# Mutating a nanobody against a mycobacterial methyltransferase domain-containing protein

The target was a methyltransferase domain-containing protein from Mycobacterium.

Target sequence: MPRSTTTSGNSAVTRDGSAVEIYRRMPSLGEIEQVQSLLVPNSSVLDLGAGTGRVADALASLGHRVTAVDDSPDMLAQICKARAVAARIEDLRLAETFDAVLLMSNLVNYPNAQLRRAMLATVAHHLSPTGRAVIQWAPPSLLASRPAGWTKSLPANGVEVTLTVHSNSGGITTGEFTLAADGQLWRQSLVLQRVSVATIRDELMAAGLGLTTAAPDSTRWLQVTSLPAAVR

Starting nanobody, numbered sequentially along the chain: DVQLVESGGGLVQAGGSLRLSCAASGFSFSYFPMYWGRQAPGKGREWVSGIRHDGRYTAYASSVKGRFTISRDNAKNTLYLQMNNLKPEDTALYYCARATILMHDIDTYWGQGTQVTVSS

Predicted structure:
Amino acid sequence: MPRSTTTSGNSAVTRDGSAVEIYRRMPSLGEIEQVQSLLVPNSSVLDLGAGTGRVADALASLGHRVTAVDDSPDMLAQICKARAVAARIEDLRLAETFDAVLLMSNLVNYPNAQLRRAMLATVAHHLSPTGRAVIQWAPPSLLASRPAGWTKSLPANGVEVTLTVHSNSGGITTGEFTLAADGQLWRQSLVLQRVSVATIRDELMAAGLGLTTAAPDSTRWLQVTSLPAAVR
Amino acid sequence: DVQLVESGGGLVQAGGSLRLSCAASGFSFSYFPMYWGRQAPGKGREWVSGIRHDGRYTAYASSVKGRFTISRDNAKNTLYLQMNNLKPEDTALYYCARATILMHDIDTYWGQGTQVTVSS
């Protein structure tokens, strides 16, 4: 997606501006277990915006049939187990449907409502009638709770990960995600739009999708199903 | 429900040792990295130590490195912190934490804490 990053190492830059190295080094523990808990075992899975395949390859190791989609060749080159497909999310139209469709990395919080709606249409196109989509988002109360100067750091697997908020006004949070390792520092700028529960529910419905999560503002994981044609 | 219950805190003389335990339930403990944090009076919460799900990687804050050892027993769903050569500045509420590192976010669940008091 359309993000800018600044890097201090020999890292490739994606279309969203993210350094490949920061994603390659990113610890993924706990995230995979949370996603796995929302899936039926041995599912066909479409991972939209898969990056280096941290989640996609892990799910493939757990027995899923995973197709990983990213528009960055450098990101896809890191994928070892999932089937890699080069495409922009908004453009992807495979002739198959999946038991599960993943839309991760707070992509729905990008400050581009037209792109968000296009990505939801891609989710709907690829979701089987009995399938479930899992969308990672930054809920509106979470973003509201992080004023300018808010920061959190955590060591993980020989790296230190830091999230810093630089501004929070007008429904837009800006900040920086930083990875420090081996005497090097990588930075990625973040720009996140606060999206209300009403807005995401309405946009899902317009795409033919139903939000099934009971308390969407209390979780980073939205669960979504196809709506019957009569409701659309 | 996720529960993290810390124990093993108490009063100890400077130079002494304590072993903290954290009993975890309500989630698949062996799949998550686990952490110890602490909060001294009048200060913010800071991380102390972390351990990967399989126990093969550990990290420590510089202030405790060489004195504290984090470990886990995945069969018992228990996290440990061995604290040696304790100093008065180690006095704090010590918290067990499950952290998930998500793309562009850090999600942390904290226990209620156990008090450690190091007297001079």

All structures and binding effects described here were computed rather than measured.

Mutant 1. Ser28Thr and Phe32Tyr were made together in the binder's CDR1. Ser28 had no stable contact with the target, while Phe32 lay against Gly30, Glu33 and Gln34 of a target helix. With both mutations introduced, the predicted affinity rose. Thr28 hydrogen-bonded to target Glu33 through its backbone and side chain, and Tyr32 hydrogen-bonded to Glu33, Gln34 and the Gly30 backbone. Tyrosine probably suited this polar helix by keeping the ring and adding a hydroxyl, although neither mutation was tested alone. Both were carried forward.

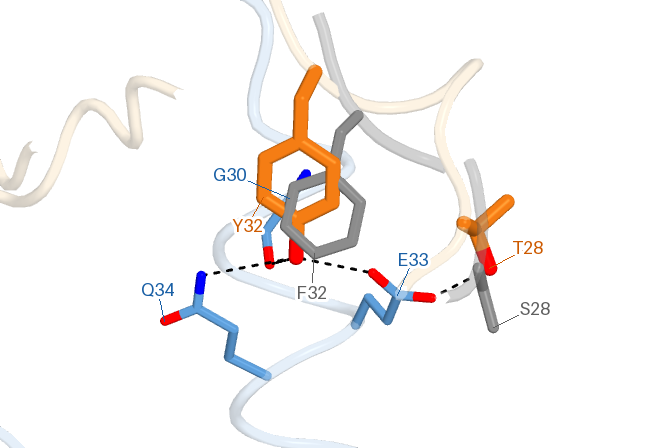
Ser28Thr and Phe32Tyr are shown with target Gly30, Glu33 and Gln34, with old side chains in gray, new ones in orange and target residues in blue. The close-ups each come from a single predicted structure, whose polar contacts are dashed; the text follows the consensus of the predictions, so the two can differ.

Mutant 2. Leu102Thr changed a CDR3 residue that rested against target Glu31, Arg220 and Trp221. This mutation was expected to strengthen the complex. Thr102 kept only the Glu31 contact, and its neighbors adjusted: binder His104 traded target Gln188 and Leu190 for Ser105, and binder Ile106 reached target Thr162. A smaller, polar side chain may have fitted more comfortably among these charged residues. Thr102 was kept.

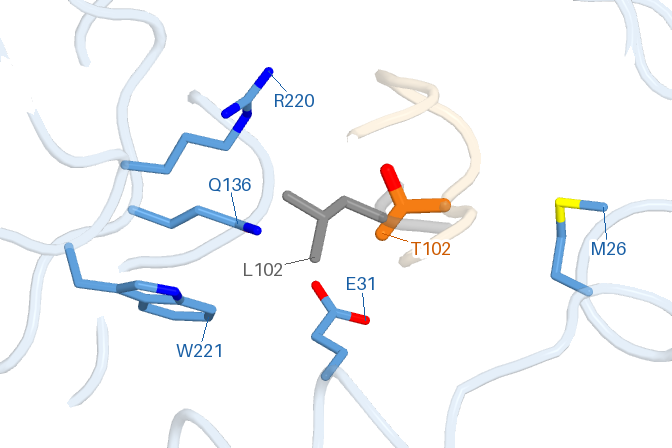
Leu102Thr is shown with target Met26, Glu31, Gln136, Arg220 and Trp221.

Mutant 3. Ile101Tyr and Asp105Tyr both fell in CDR3, where Ile101 touched target Val161 and Asp105 formed salt bridges with target Arg146 and Arg220. Here the pair sharply lowered predicted binding. The binder could no longer be placed reliably on the target. Loss of the negative charge, crowding by the added rings, or both could have been responsible. The best design so far remained mutant 2.

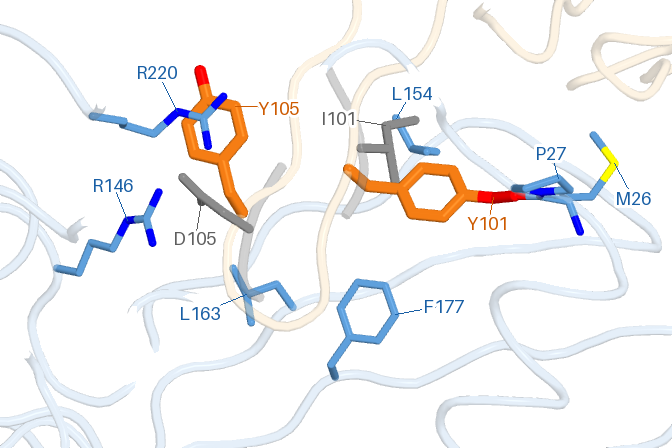
Ile101Tyr and Asp105Tyr are shown among target residues including Arg146, Leu154, Phe177 and Arg220.

Mutant 4. Phe27Tyr added a hydroxyl to a CDR1 ring that only grazed target Glu33. Per the model, the mutation probably impaired recognition of the target. Tyr27 was just as marginal at the interface, while binder Tyr57 lost target Gly158, and binder Ile101 and Thr108 gained packing against target Leu154 and Lys152, respectively. These scattered shifts did not explain the decline. Phe27 stayed.

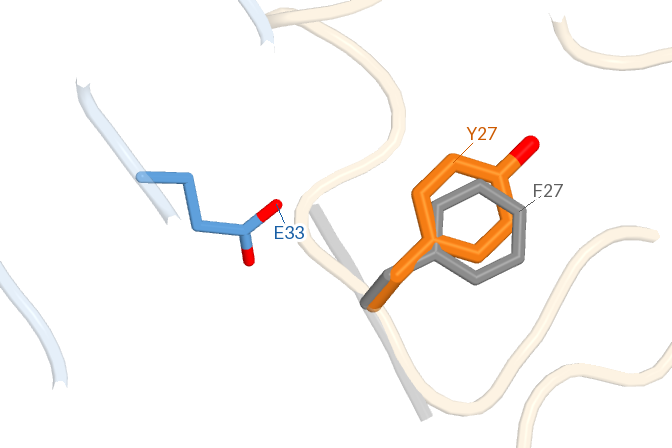
Phe27Tyr is shown with target Glu33.

Mutant 5. Thr108Asp replaced a CDR3 threonine that hydrogen-bonded to Lys152 on a target strand. With the aspartate introduced, the computed affinity fell steeply, and no dependable binding geometry emerged. An acid beside a lysine can look attractive, but the lysine's long stem and the nearby target Leu154 are nonpolar. Stripping water from a carboxylate there may have cost more than a salt bridge could repay. The mutation was dropped.

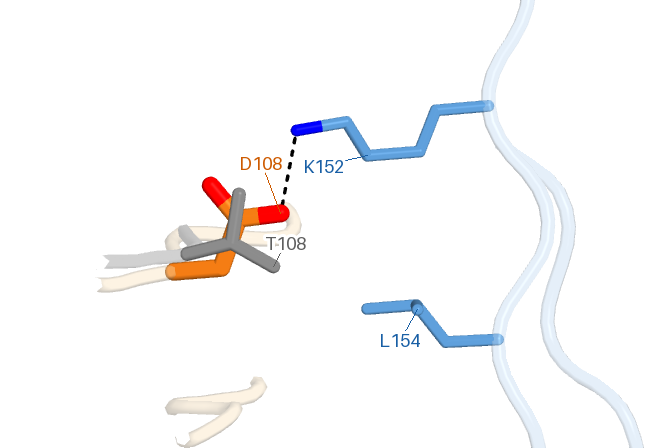
Thr108Asp is shown with target Lys152 and Leu154.

Mutant 6. Thr102Arg altered the CDR3 residue that sat against target Glu31. The change was expected to weaken the complex greatly, and the modelled arrangement was too uncertain to assign contacts. Although arginine could in principle pair with Glu31, it probably brought too much bulk, along with a positive charge close to target Arg220. That reading agreed with the earlier preference for threonine over leucine. Thr102 remained.

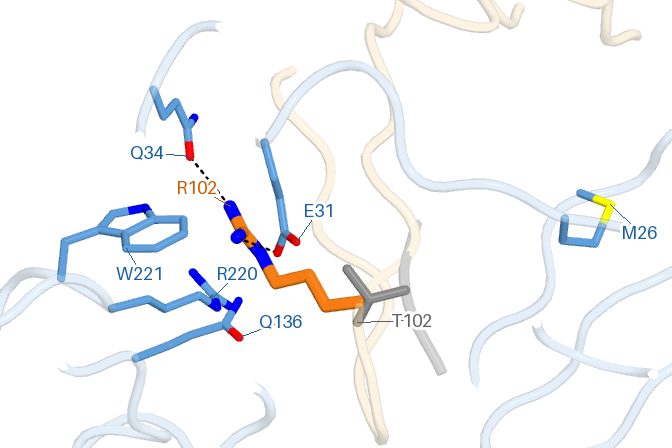
Thr102Arg is shown among target residues including Glu31, Gln34, Arg220 and Trp221.

Mutant 7. Tyr31Met in CDR1 was combined with His104Phe in CDR3. Tyr31 leaned on target Leu29 and Glu33 and shared a backbone hydrogen bond with Gly30, while His104 touched target Ser105. Here the mutations lowered predicted binding by a wide margin, leaving the binder's position unresolved. Methionine lacks tyrosine's flat face, and phenylalanine lacks histidine's polar nitrogens. Either loss might have mattered, and neither mutation was kept.

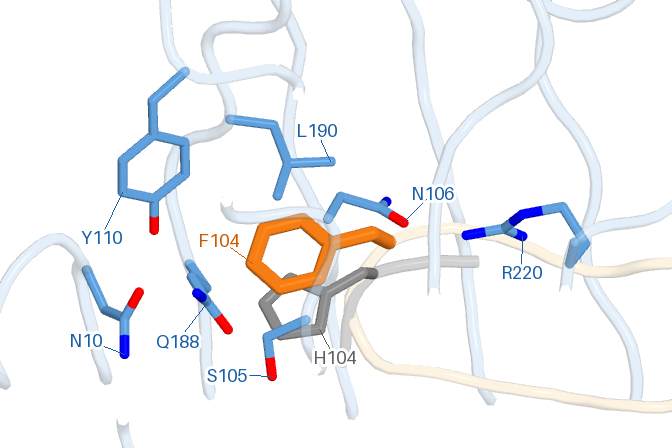
His104Phe is shown among target residues including Ser105, Asn106, Gln188 and Leu190.

Mutant 8. Thr108Leu returned to the CDR3 threonine that hydrogen-bonded to target Lys152. Per the model, it probably enhanced recognition of the target. Leu108 gave up the hydrogen bond and settled against both Lys152 and Leu154. This suggested that the strand rewarded nonpolar coverage more than a polar partner for its lysine, consistent with the aspartate result. This mutant became the best design so far.

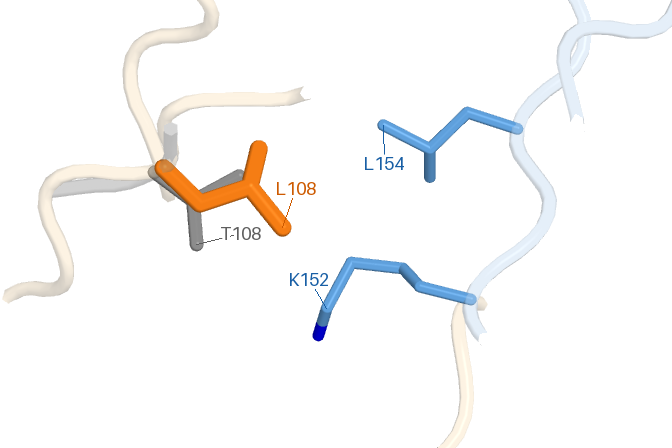
Thr108Leu is shown with target Lys152 and Leu154.

Mutant 9. Leu108Trp exchanged that leucine, in contact with target Lys152 and Leu154, for an aromatic residue. With tryptophan introduced, the predicted affinity fell markedly, and the model found no trustworthy placement for the binder. Hydrophobicity alone was apparently insufficient, as the rigid indole may have been too large for the space that leucine filled. Leu108 was retained.

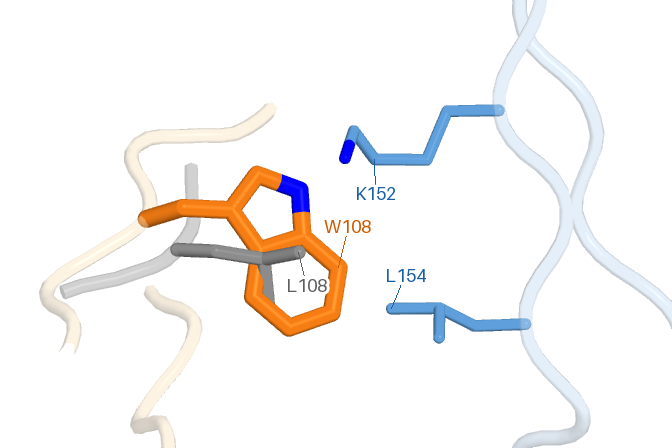
Leu108Trp is shown laid onto the earlier design's pose, with target Lys152 and Leu154.

Mutant 10. Tyr35Gly changed a CDR1 residue that lay against target Leu154 and Pro155 and hydrogen-bonded to the Pro155 backbone. The mutation was expected to weaken the complex severely. Gly35 made no lasting contact, binder Leu108 lost target Leu154, and binder Tyr57 lost target Gly158. The tyrosine probably both gripped this strand and helped hold other binder residues against the target. It stayed in the design.

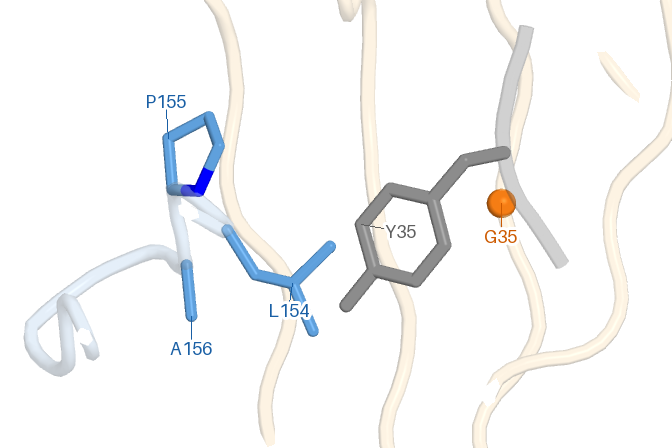
Tyr35Gly is shown with target Leu154, Pro155 and Ala156.

Mutant 11. Asp105Asn put an amide of similar shape in place of the CDR3 carboxylate that paired with target Arg146 and Arg220. Here the mutation greatly lowered modelled binding. Asn105 still hydrogen-bonded to Arg146 and touched Arg220, but its salt bridges were gone, as was the one between binder Asp107 and target Arg220. New contacts elsewhere, including a hydrogen bond from binder His104 to target Asn106, did not compensate. Because size hardly changed, charge was the likely requirement. Asp105 was kept.

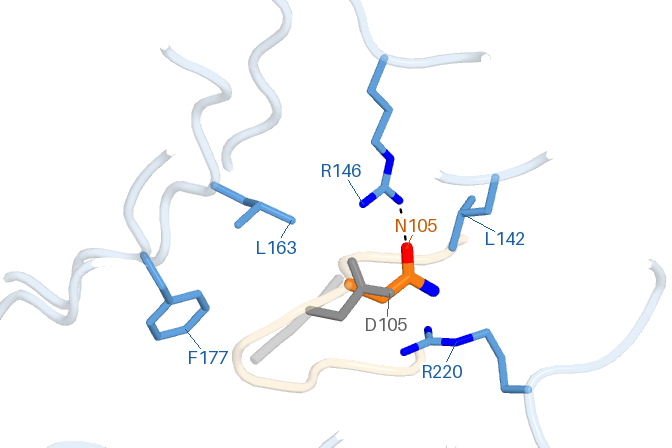
Asp105Asn is shown with target Leu142, Arg146, Leu163, Phe177 and Arg220.

Mutant 12. Ile101Val and Leu108Trp were combined in CDR3. In the best design so far, Ile101 only brushed target Ala156, Val161 and Phe177, while Leu108 covered target Lys152 and Leu154. Per the model, the pair probably impaired recognition severely, and no well-defined complex was obtained. Leu108Trp had been very damaging alone and could account for the result. Valine did not rescue it, but its own effect remained unknown. Both mutations were discarded.

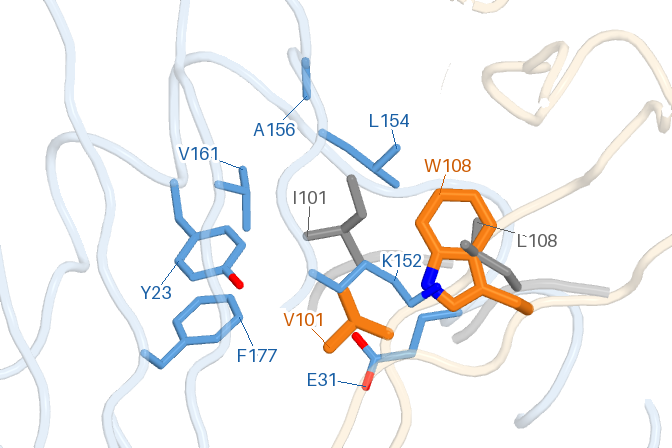
Ile101Val and Leu108Trp are shown laid onto the earlier design's pose, with target residues including Lys152, Leu154, Val161 and Phe177.

Mutant 13. Arg52Ser replaced a CDR2 arginine that touched and hydrogen-bonded to Asn157 in a target loop. With serine introduced, the predicted affinity rose. Ser52 scarcely reached Asn157, and binder Ile106 lost its contact with target Leu154, so the contacts did not account for the gain. One possibility was that confining a long, charged side chain had cost more than its hydrogen bond returned. Ser52 was carried forward.

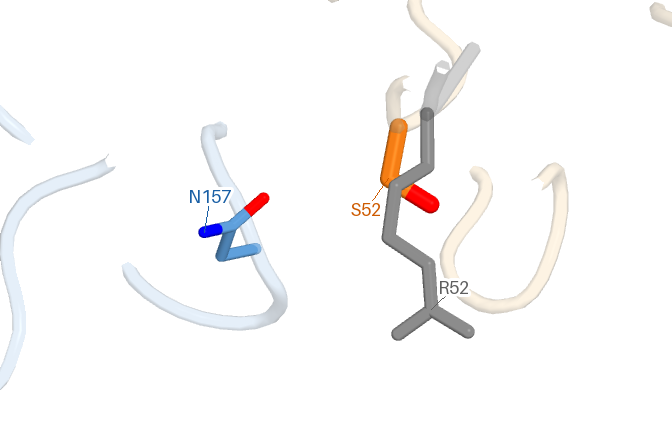
Arg52Ser is shown with target Asn157.

Mutant 14. Tyr35Val in CDR1 was paired with Tyr57His in CDR2. Tyr35 contacted target Leu154 and Pro155, with a hydrogen bond to the Pro155 backbone, and Tyr57 lay along target Asn157 and Gly158. Together the mutations were expected to weaken the complex. His57 kept the loop contacts and added a hydrogen bond to the Gly158 backbone, but Val35 only skimmed Leu154, and binder Trp47 lost both Leu154 and Pro155. Losing Tyr35 was a plausible cause, given the glycine result, although the two effects could not be separated. Neither mutation was adopted.

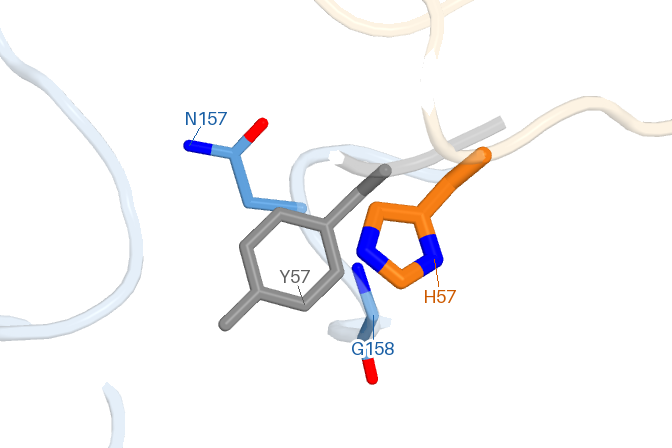
Tyr57His is shown with target Asn157 and Gly158.

The best design overall was mutant 13, which carried Ser28Thr, Phe32Tyr, Arg52Ser, Leu102Thr and Thr108Leu. Its interface was modelled with confidence, and it was predicted to bind far better than the starting nanobody.

Final sequence: DVQLVESGGGLVQAGGSLRLSCAASGFTFSYYPMYWGRQAPGKGREWVSGISHDGRYTAYASSVKGRFTISRDNAKNTLYLQMNNLKPEDTALYYCARATITMHDIDLYWGQGTQVTVSS

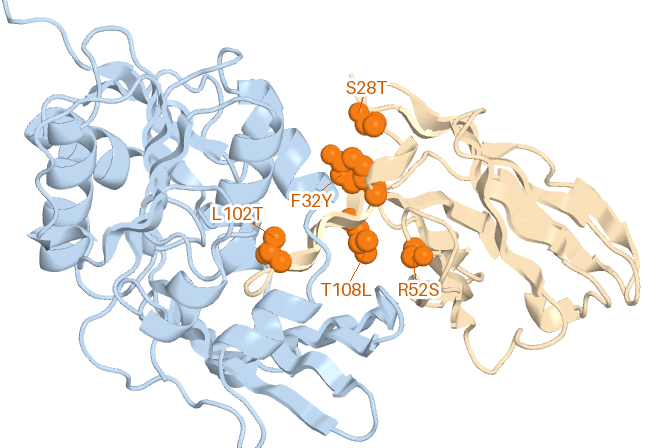
The whole final complex is shown with the target in pale blue, the binder in pale orange and the side chains that differ from the start as orange spheres.

Taken together, the predictions favored a binder that matched three parts of the target. At the helix bearing Glu33 and Gln34, they favored hydrogen-bonding side chains, supplied by binder Thr28 and Tyr32 as a pair. Along the strand from Lys152 to Pro155, they favored a tyrosine at binder position 35 and a medium-sized nonpolar residue, leucine, at 108. Opposite target Arg146 and Arg220, they favored a negative charge at binder position 105, with Asp107 alongside.

Elsewhere on the binder, the predictions preferred small polar residues at 52 and 102 and phenylalanine over tyrosine at 27. Tyr31, Tyr57, Ile101 and His104 all contacted the target in the final model, but each was changed only alongside another residue, so their individual requirements stayed open. The binder changes to avoid, by these predictions, were neutralizing Asp105, removing the ring at 35, placing arginine at 102, and putting either aspartate or tryptophan at 108.